# Tuning a minibinder against a bacterial WGR domain-containing protein

The target is a bacterial WGR domain-containing protein.

Target sequence: MFDLLTIALEAHSEELNRHRRYEVSVGRDLLGDWVVWVHYGRVGTPLRELRLVSPDLEEARTVVQDRLRRRLSAPKRIGCRYTLRQLNTPNGMQLSEWVSPTMMADLV

Starting binder: NNHNPITIDFRKAETADEMLEYLALYKAELRQMVRDNGGKATQTVKYLWLLLSLLEAKYGEEAAQ

The predicted pose of the binder on its target:
């Protein structure tokens, strides 16, 4: 079975009636290309999906890092902070090369 | 040994002390994983240990205020 790196974030504000989910998943497809999935939207509704495919590892890493970094600016943009809800780490991935421990800590 | 992913499920803690208790529980789980792996920490376990330690420093400072 193919295990995915998954980083699931949620942002909640009762005052703004804002309940958002942002989930990044990474894995390889059957051709060996890197696939980055982003599932996002309001908690409790069907999430929207972005799918990015790249044969280039560094491009895939950059996409993941940029997407997560954008979430760190959420308090200024949407008035509430994304916080890490779940981290699933597959065997065989060097997680530090995808998201540094420091950046991950900033998401908690 | 092999292919089990490691999942950390963070709870929304209301206080820094609650977060610190949560972090300690995960560190205990990581220590048990190392014991179960013949005393050897994988790269993932080392990453998670560092992450949890950074969070303990962050929330330990917050709790002291």
């Amino acid at each position: 079975m193919f295990d995915l790196l998954t980083i699931a974030l949620e942002a909640h504000s009762e005052e703004l009636n804002r309940h958002r989910r942002y989930e990044v998943s990474v894995g390889r497809d059957l051709l060996g290309d890197w696939v980055v999935w982003v599932h996002y939207g309001r908690v409790g509704t069907p999430l929207r999906e972005l799918r990015l495919v790249s044969p280039d590892l560094e491009e895939a890493r950059t996409v993941v890092q940029d997407r997560l970094r954008r979430r760190l600016s959420a308090p200024k943009r949407i008035g509430c902070r994304y916080t890490l809800r779940q981290l699933n780490t597959p065997n065989g991935m060097q997680l530090s090369e995808w998201v540094s421990p420091t950046m991950m800590a900033d998401l908690v | 040994n092999n292919h089990n992913p490691i999942t950390i499920d963070f709870r929304k803690a209301e206080t820094a002390d609650e977060m610190l208790e949560y972090l300690a529980l995960y560190k205990a789980e990581l220590r048990q994983m190392v014991r179960d792996n013949g005393g050897k920490a994988t790269q993932t376990v080392k990453y998670l240990w560092l992450l949890l330690s950074l969070l303990e420093a962050k929330y330990g400072e917050e709790a002291a205020q």

All structures and binding outcomes here are computed predictions, not laboratory measurements.

## The loop after the strand, and the second helix

The first mutant, with the starting binder as the template, is F10H. Binder F10, just past the strand, lies against target L84, R85 and V108 and pairs its backbone with R85. For F10H, predicted binding is lower. No reliable pose emerges, but histidine is probably too polar to replace phenylalanine here.

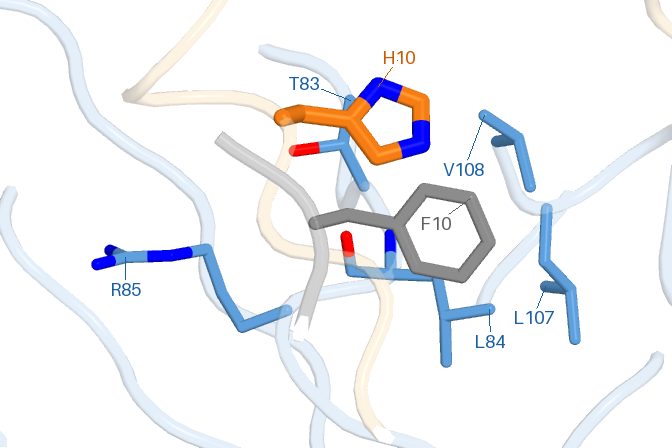
F10H overlaid on the template's pose, with the old side chain gray, the new one orange, and target T83, L84, R85, L107 and V108 blue. Only one of the repeated predictions is pictured each time, with dashes for its possible hydrogen bonds; the text counts only contacts that most of the models share.

Q43L changes a residue in the binder's second helix that only grazes target Q94. The swap makes predicted binding weaker. The mutant's placement is uncertain, and so faint a contact does not explain the loss.

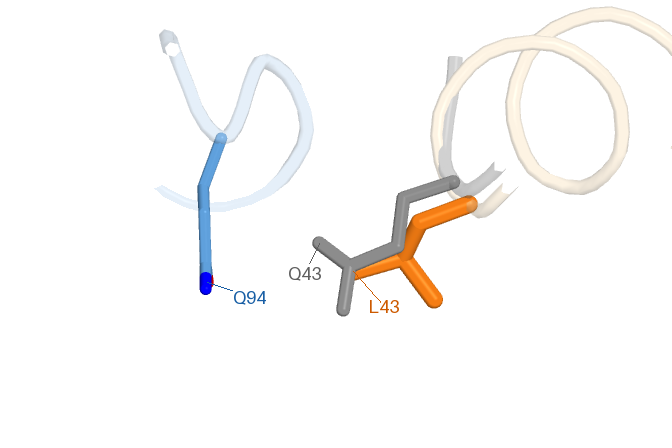
Q43L overlaid beside target Q94.

Y59I replaces a tyrosine that hydrogen-bonds to the backbone of target V108. Of the two, template and mutant, the better predicted binder is the template. With no dependable pose, it is unclear whether the hydroxyl or the ring is missed.

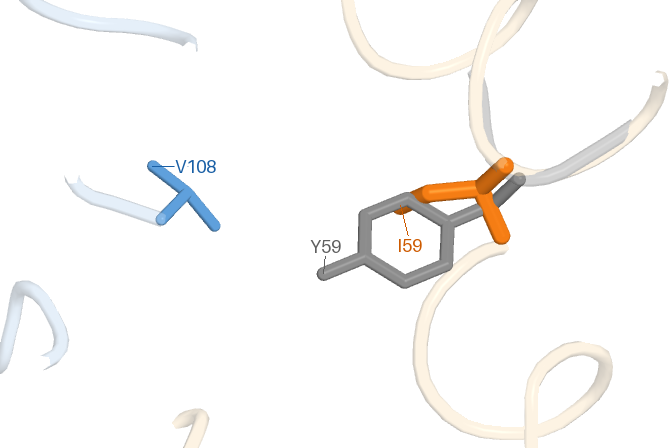
Y59I overlaid beside target V108.

Y47M swaps a tyrosine that rests on target L95, S96, V99, S100 and P101 and hydrogen-bonds to the V99 and S100 backbone. Next to the template, this mutant is predicted to bind worse. Its pose is unresolved, but methionine plausibly leaves the target's backbone without a good polar partner.

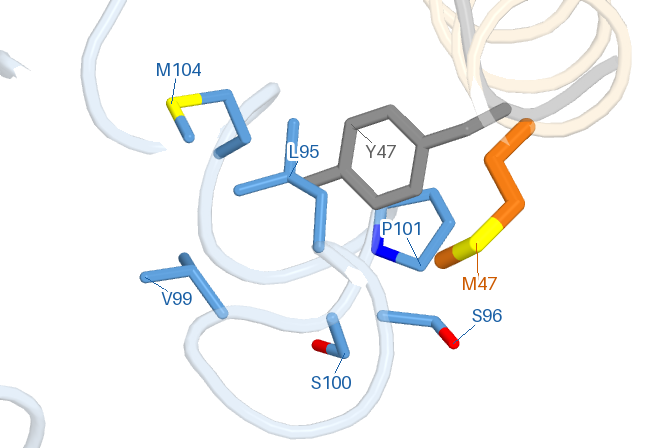
Y47M overlaid near target L95, S96, V99, S100 and P101.

L51D puts an acid where leucine meets target M104 and A105. This helix swap weakens predicted binding. No convincing complex forms, likely because burying a charge against nonpolar side chains is costly.

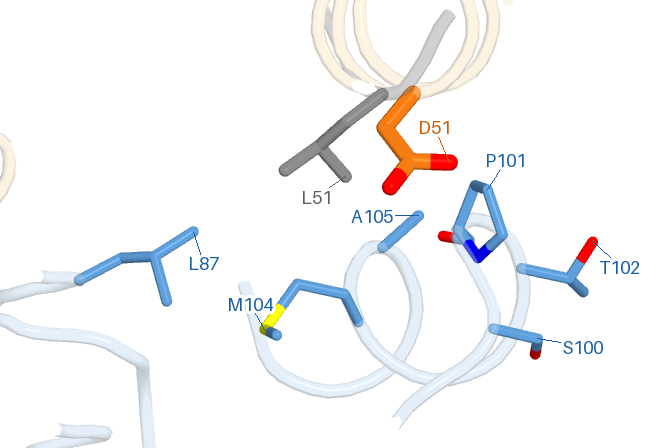
L51D overlaid near target L87, P101, M104 and A105.

F10Y adds a hydroxyl to the ring that contacts target L84, R85 and V108. For F10Y, computed binding is lower. The pose is again uncertain, though together with F10H this suggests that the site disfavors polar atoms on the ring.

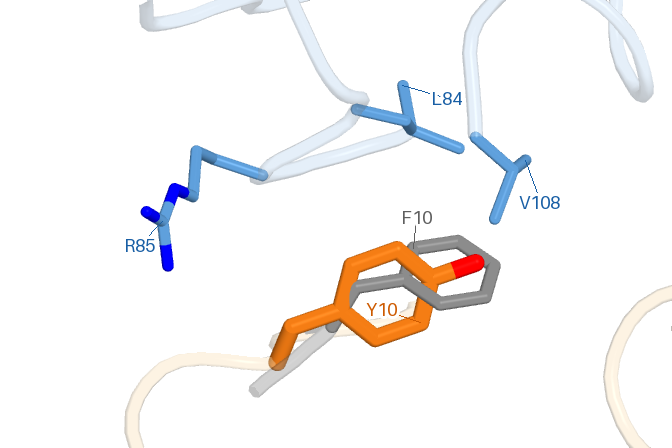
F10Y with target L84, R85 and V108.

L54Y enlarges a side chain lying on target P101 and A105. It makes predicted binding little different, so the template keeps leucine. The tyrosine still touches A105 and trades P101 for target T102, which suggests some spare room.

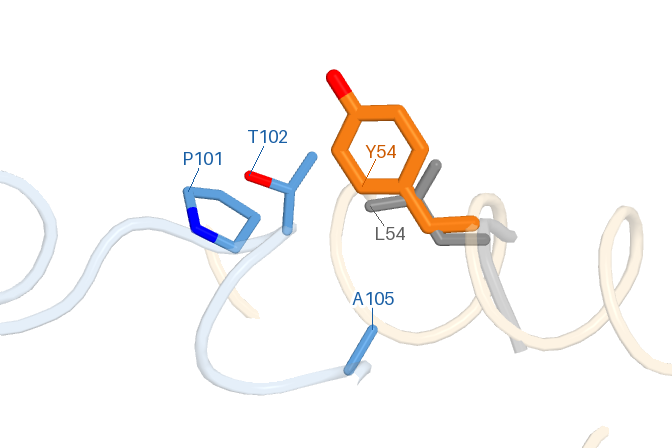
L54Y with target P101, T102 and A105.

Y47D puts a short acid in place of the tyrosine spanning target L95, S96 and V99 through P101. Of the two, the mutant is by far the better predicted binder, and it becomes the template. Binder D47 sits against target L95 and S96, hydrogen-bonding to both backbones and to the S96 side chain. Aspartate is good at accepting bonds from backbone NH groups near the start of a helix, which may be its role here.

Elsewhere, binder I8 gains contact with target L87, and binder D9 and R11 with target Q86. Binder P5, T7 and L51 lose their packing against target D3, Q86 and A105, respectively.

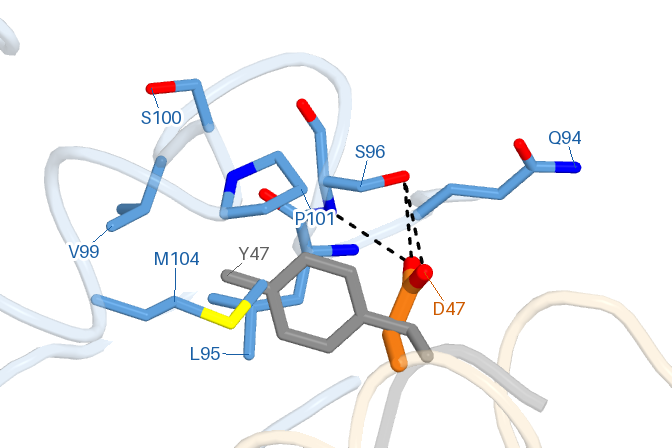
Y47D with target Q94, L95, S96, V99, S100 and P101.

## The paired strands and the helix alongside

I8N alters a binder strand residue that both pairs its backbone with target L87 and packs against it. Next to the template, the mutant is expected to bind far worse. It has no trustworthy pose. Asparagine could make the same backbone bond, so losing the hydrophobic side chain is the likelier cause.

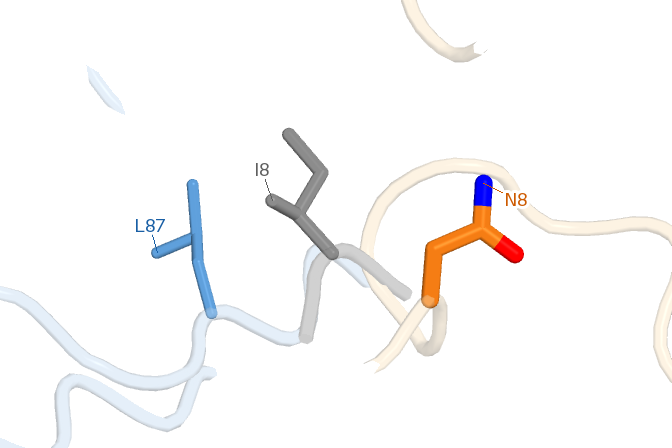
I8N overlaid beside target L87.

I6T+K58M changes strand and helix together. Binder I6 pairs its backbone with target T89, while binder K58 touches target V108, hydrogen-bonds to its backbone and sits near the like charge of target R81. The double swap greatly weakens predicted binding, leaving no clear pose. Any relief of charge repulsion seems outweighed, but neither swap can be blamed alone.

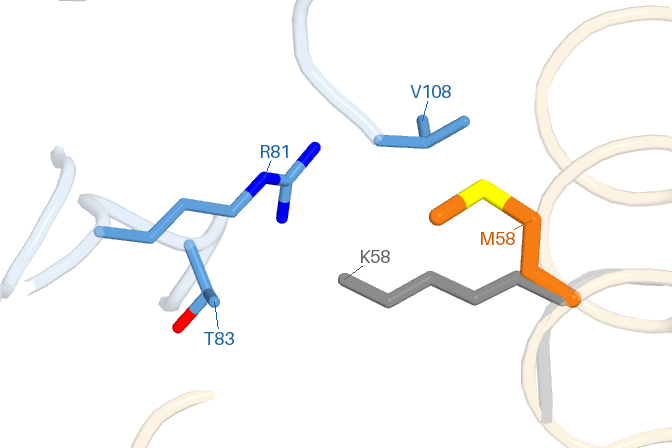
K58M overlaid near target R81, T83 and V108.

T7E+T44L replaces two binder threonines: T7 hydrogen-bonds to target N88, and T44 only brushes target T89, M93 and Q94. For this pair, predicted binding is much lower. The complex is unresolved, and a lost bond at position 7, crowding at 44, or both could be responsible.

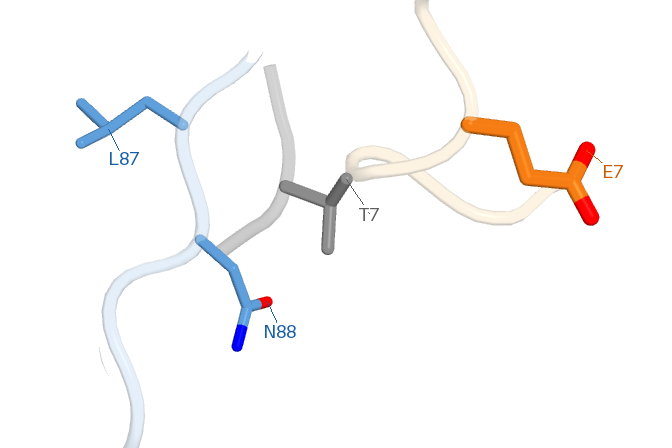
T7E overlaid near target L87 and N88.

D9N removes the charge from a strand residue resting against target Q86. It makes modelled binding weaker. Binder N9 hydrogen-bonds to Q86 and binder F10 reaches target L87, but binder I8 loses L87, and binder R11 leaves both Q86 and the like-charged target R21. The lost packing may outweigh those gains, so a new hydrogen bond is no guarantee of improvement.

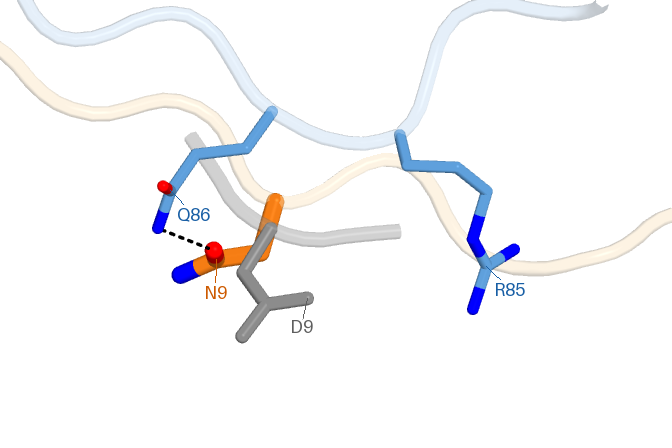
D9N with target R85 and Q86.

I8L moves the branch point of the side chain lying on target L87. Between template and mutant, the better predicted binder is the mutant, so I8L joins Y47D in the template. Leucine keeps the backbone pairing and the L87 contact, while binder D47 stops packing against target L95. These contacts do not explain the gain, though leucine's shape may simply fit better.

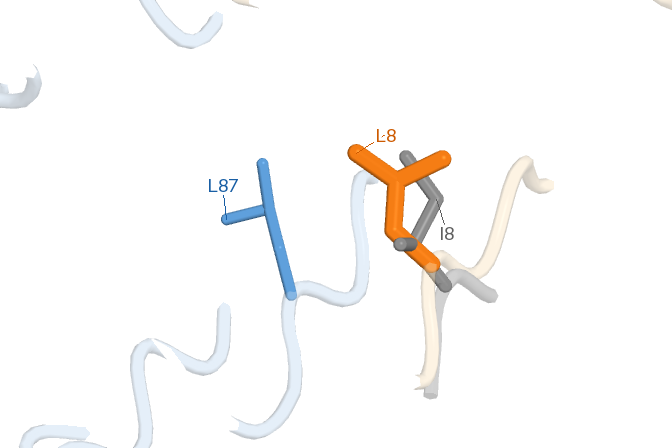
I8L with target L87.

## Along the binder's helices

L48W enlarges a leucine that only skims target L87, T89 and L95. Next to the template, this mutant is predicted to bind far worse. Yet the tryptophan packs against L87 and T89 and hydrogen-bonds to T89, and binder D9 gains a bond to target Q86. The added contacts cannot account for the drop; perhaps the large ring strains the fit beside the paired strands.

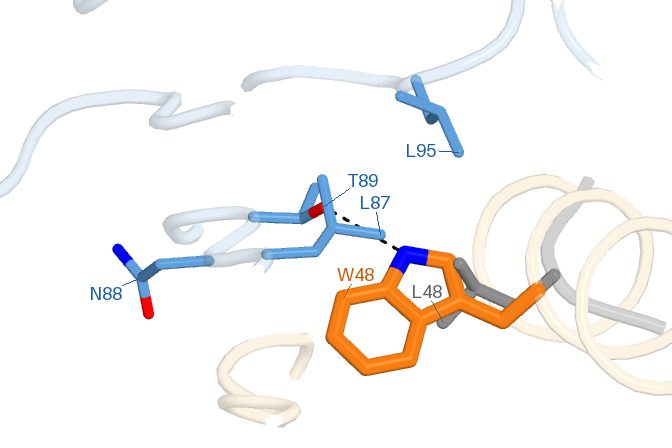
L48W with target L87, N88, T89 and L95.

Y59S shrinks a tyrosine that, in this template, has only marginal contact with target T83. This helix swap sharply weakens computed binding and gives no reliable pose. Since isoleucine also lost ground here, the tyrosine may support the binder's own structure, though the contacts cannot show that.

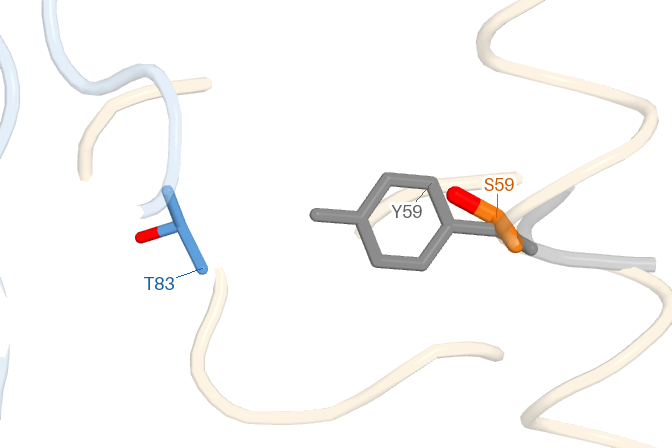
Y59S overlaid beside target T83.

L51Y puts an aromatic ring where leucine contacts target M104 and A105. For L51Y, expected binding is far lower, and the placement is uncertain. Taken with L51D, this suggests a snug nonpolar site that tolerates neither charge nor a bulky, hydroxyl-bearing ring.

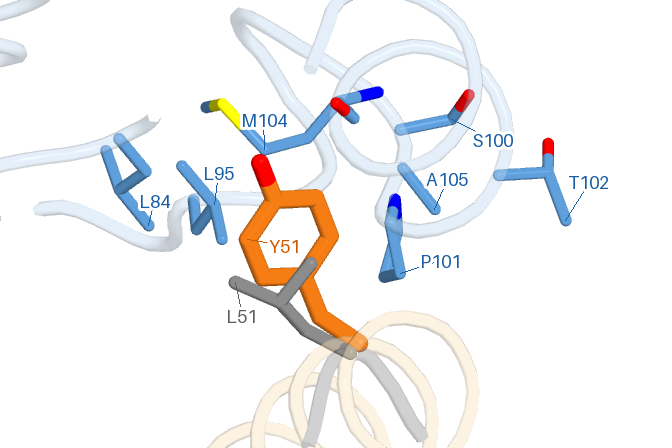
L51Y overlaid near target L84, L95, P101, M104 and A105.

L23I+L55M changes both binder helices. L23, in the first, has no consistent target contact, and L55, in the second, just reaches target L84, A105 and V108. The pair makes predicted binding stronger, and both swaps enter the template. I23 still has no steady contact, while M55 settles against V108. Binder D9 and R11 gain hydrogen bonds to target Q86, and binder D47 gains one to the target L95 backbone. Methionine's flexible reach is a plausible reason, but no mutant separates it from an effect of I23 on the fold.

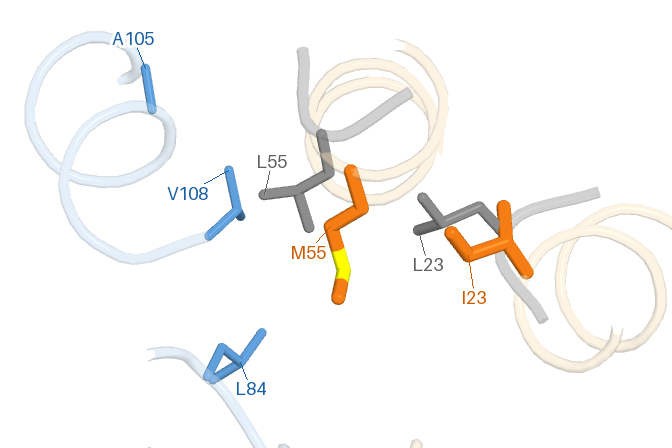
L23I+L55M with target L84, A105 and V108.

## What the target wants from a binder

The best design overall is I8L+L23I+Y47D+L55M, predicted to bind far better than the start and with a confidently modelled interface.

Final binder: NNHNPITLDFRKAETADEMLEYIALYKAELRQMVRDNGGKATQTVKDLWLLLSLMEAKYGEEAAQ

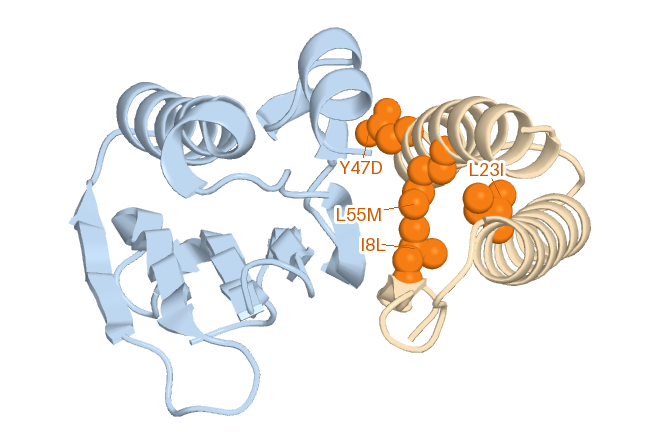
The final complex, with the target pale blue, the binder pale orange, and side chains that differ from the start as orange spheres.

The predictions favor a binder whose backbone at positions 6, 8 and 10 pairs with target T89, L87 and R85. Position 8 wants a hydrophobic side chain, with leucine ahead of isoleucine, and position 10 prefers phenylalanine to more polar rings. Polar binder residues alternate with these: T7 bonds to target N88, and D9 and R11 to target Q86.

On the second helix, they favor aspartate at 47, which bonds to target L95 and S96 and gave the largest predicted gain. Nonpolar binder residues at 50, 51, 54 and 55 then cover target L84, P101, M104, A105 and V108. Position 51 prefers leucine, 54 tolerates tyrosine, and methionine at 55 is supported only in combination with I23.

The predictions argue against making binder positions 8 or 10 more polar, neutralizing D9 to asparagine, charging 51, or putting large rings at 48 or 51. They also favor keeping binder Q43 and Y59 despite their sparse contacts. Binder I6, T7, T44 and K58 are safest left alone, although they were changed only in pairs.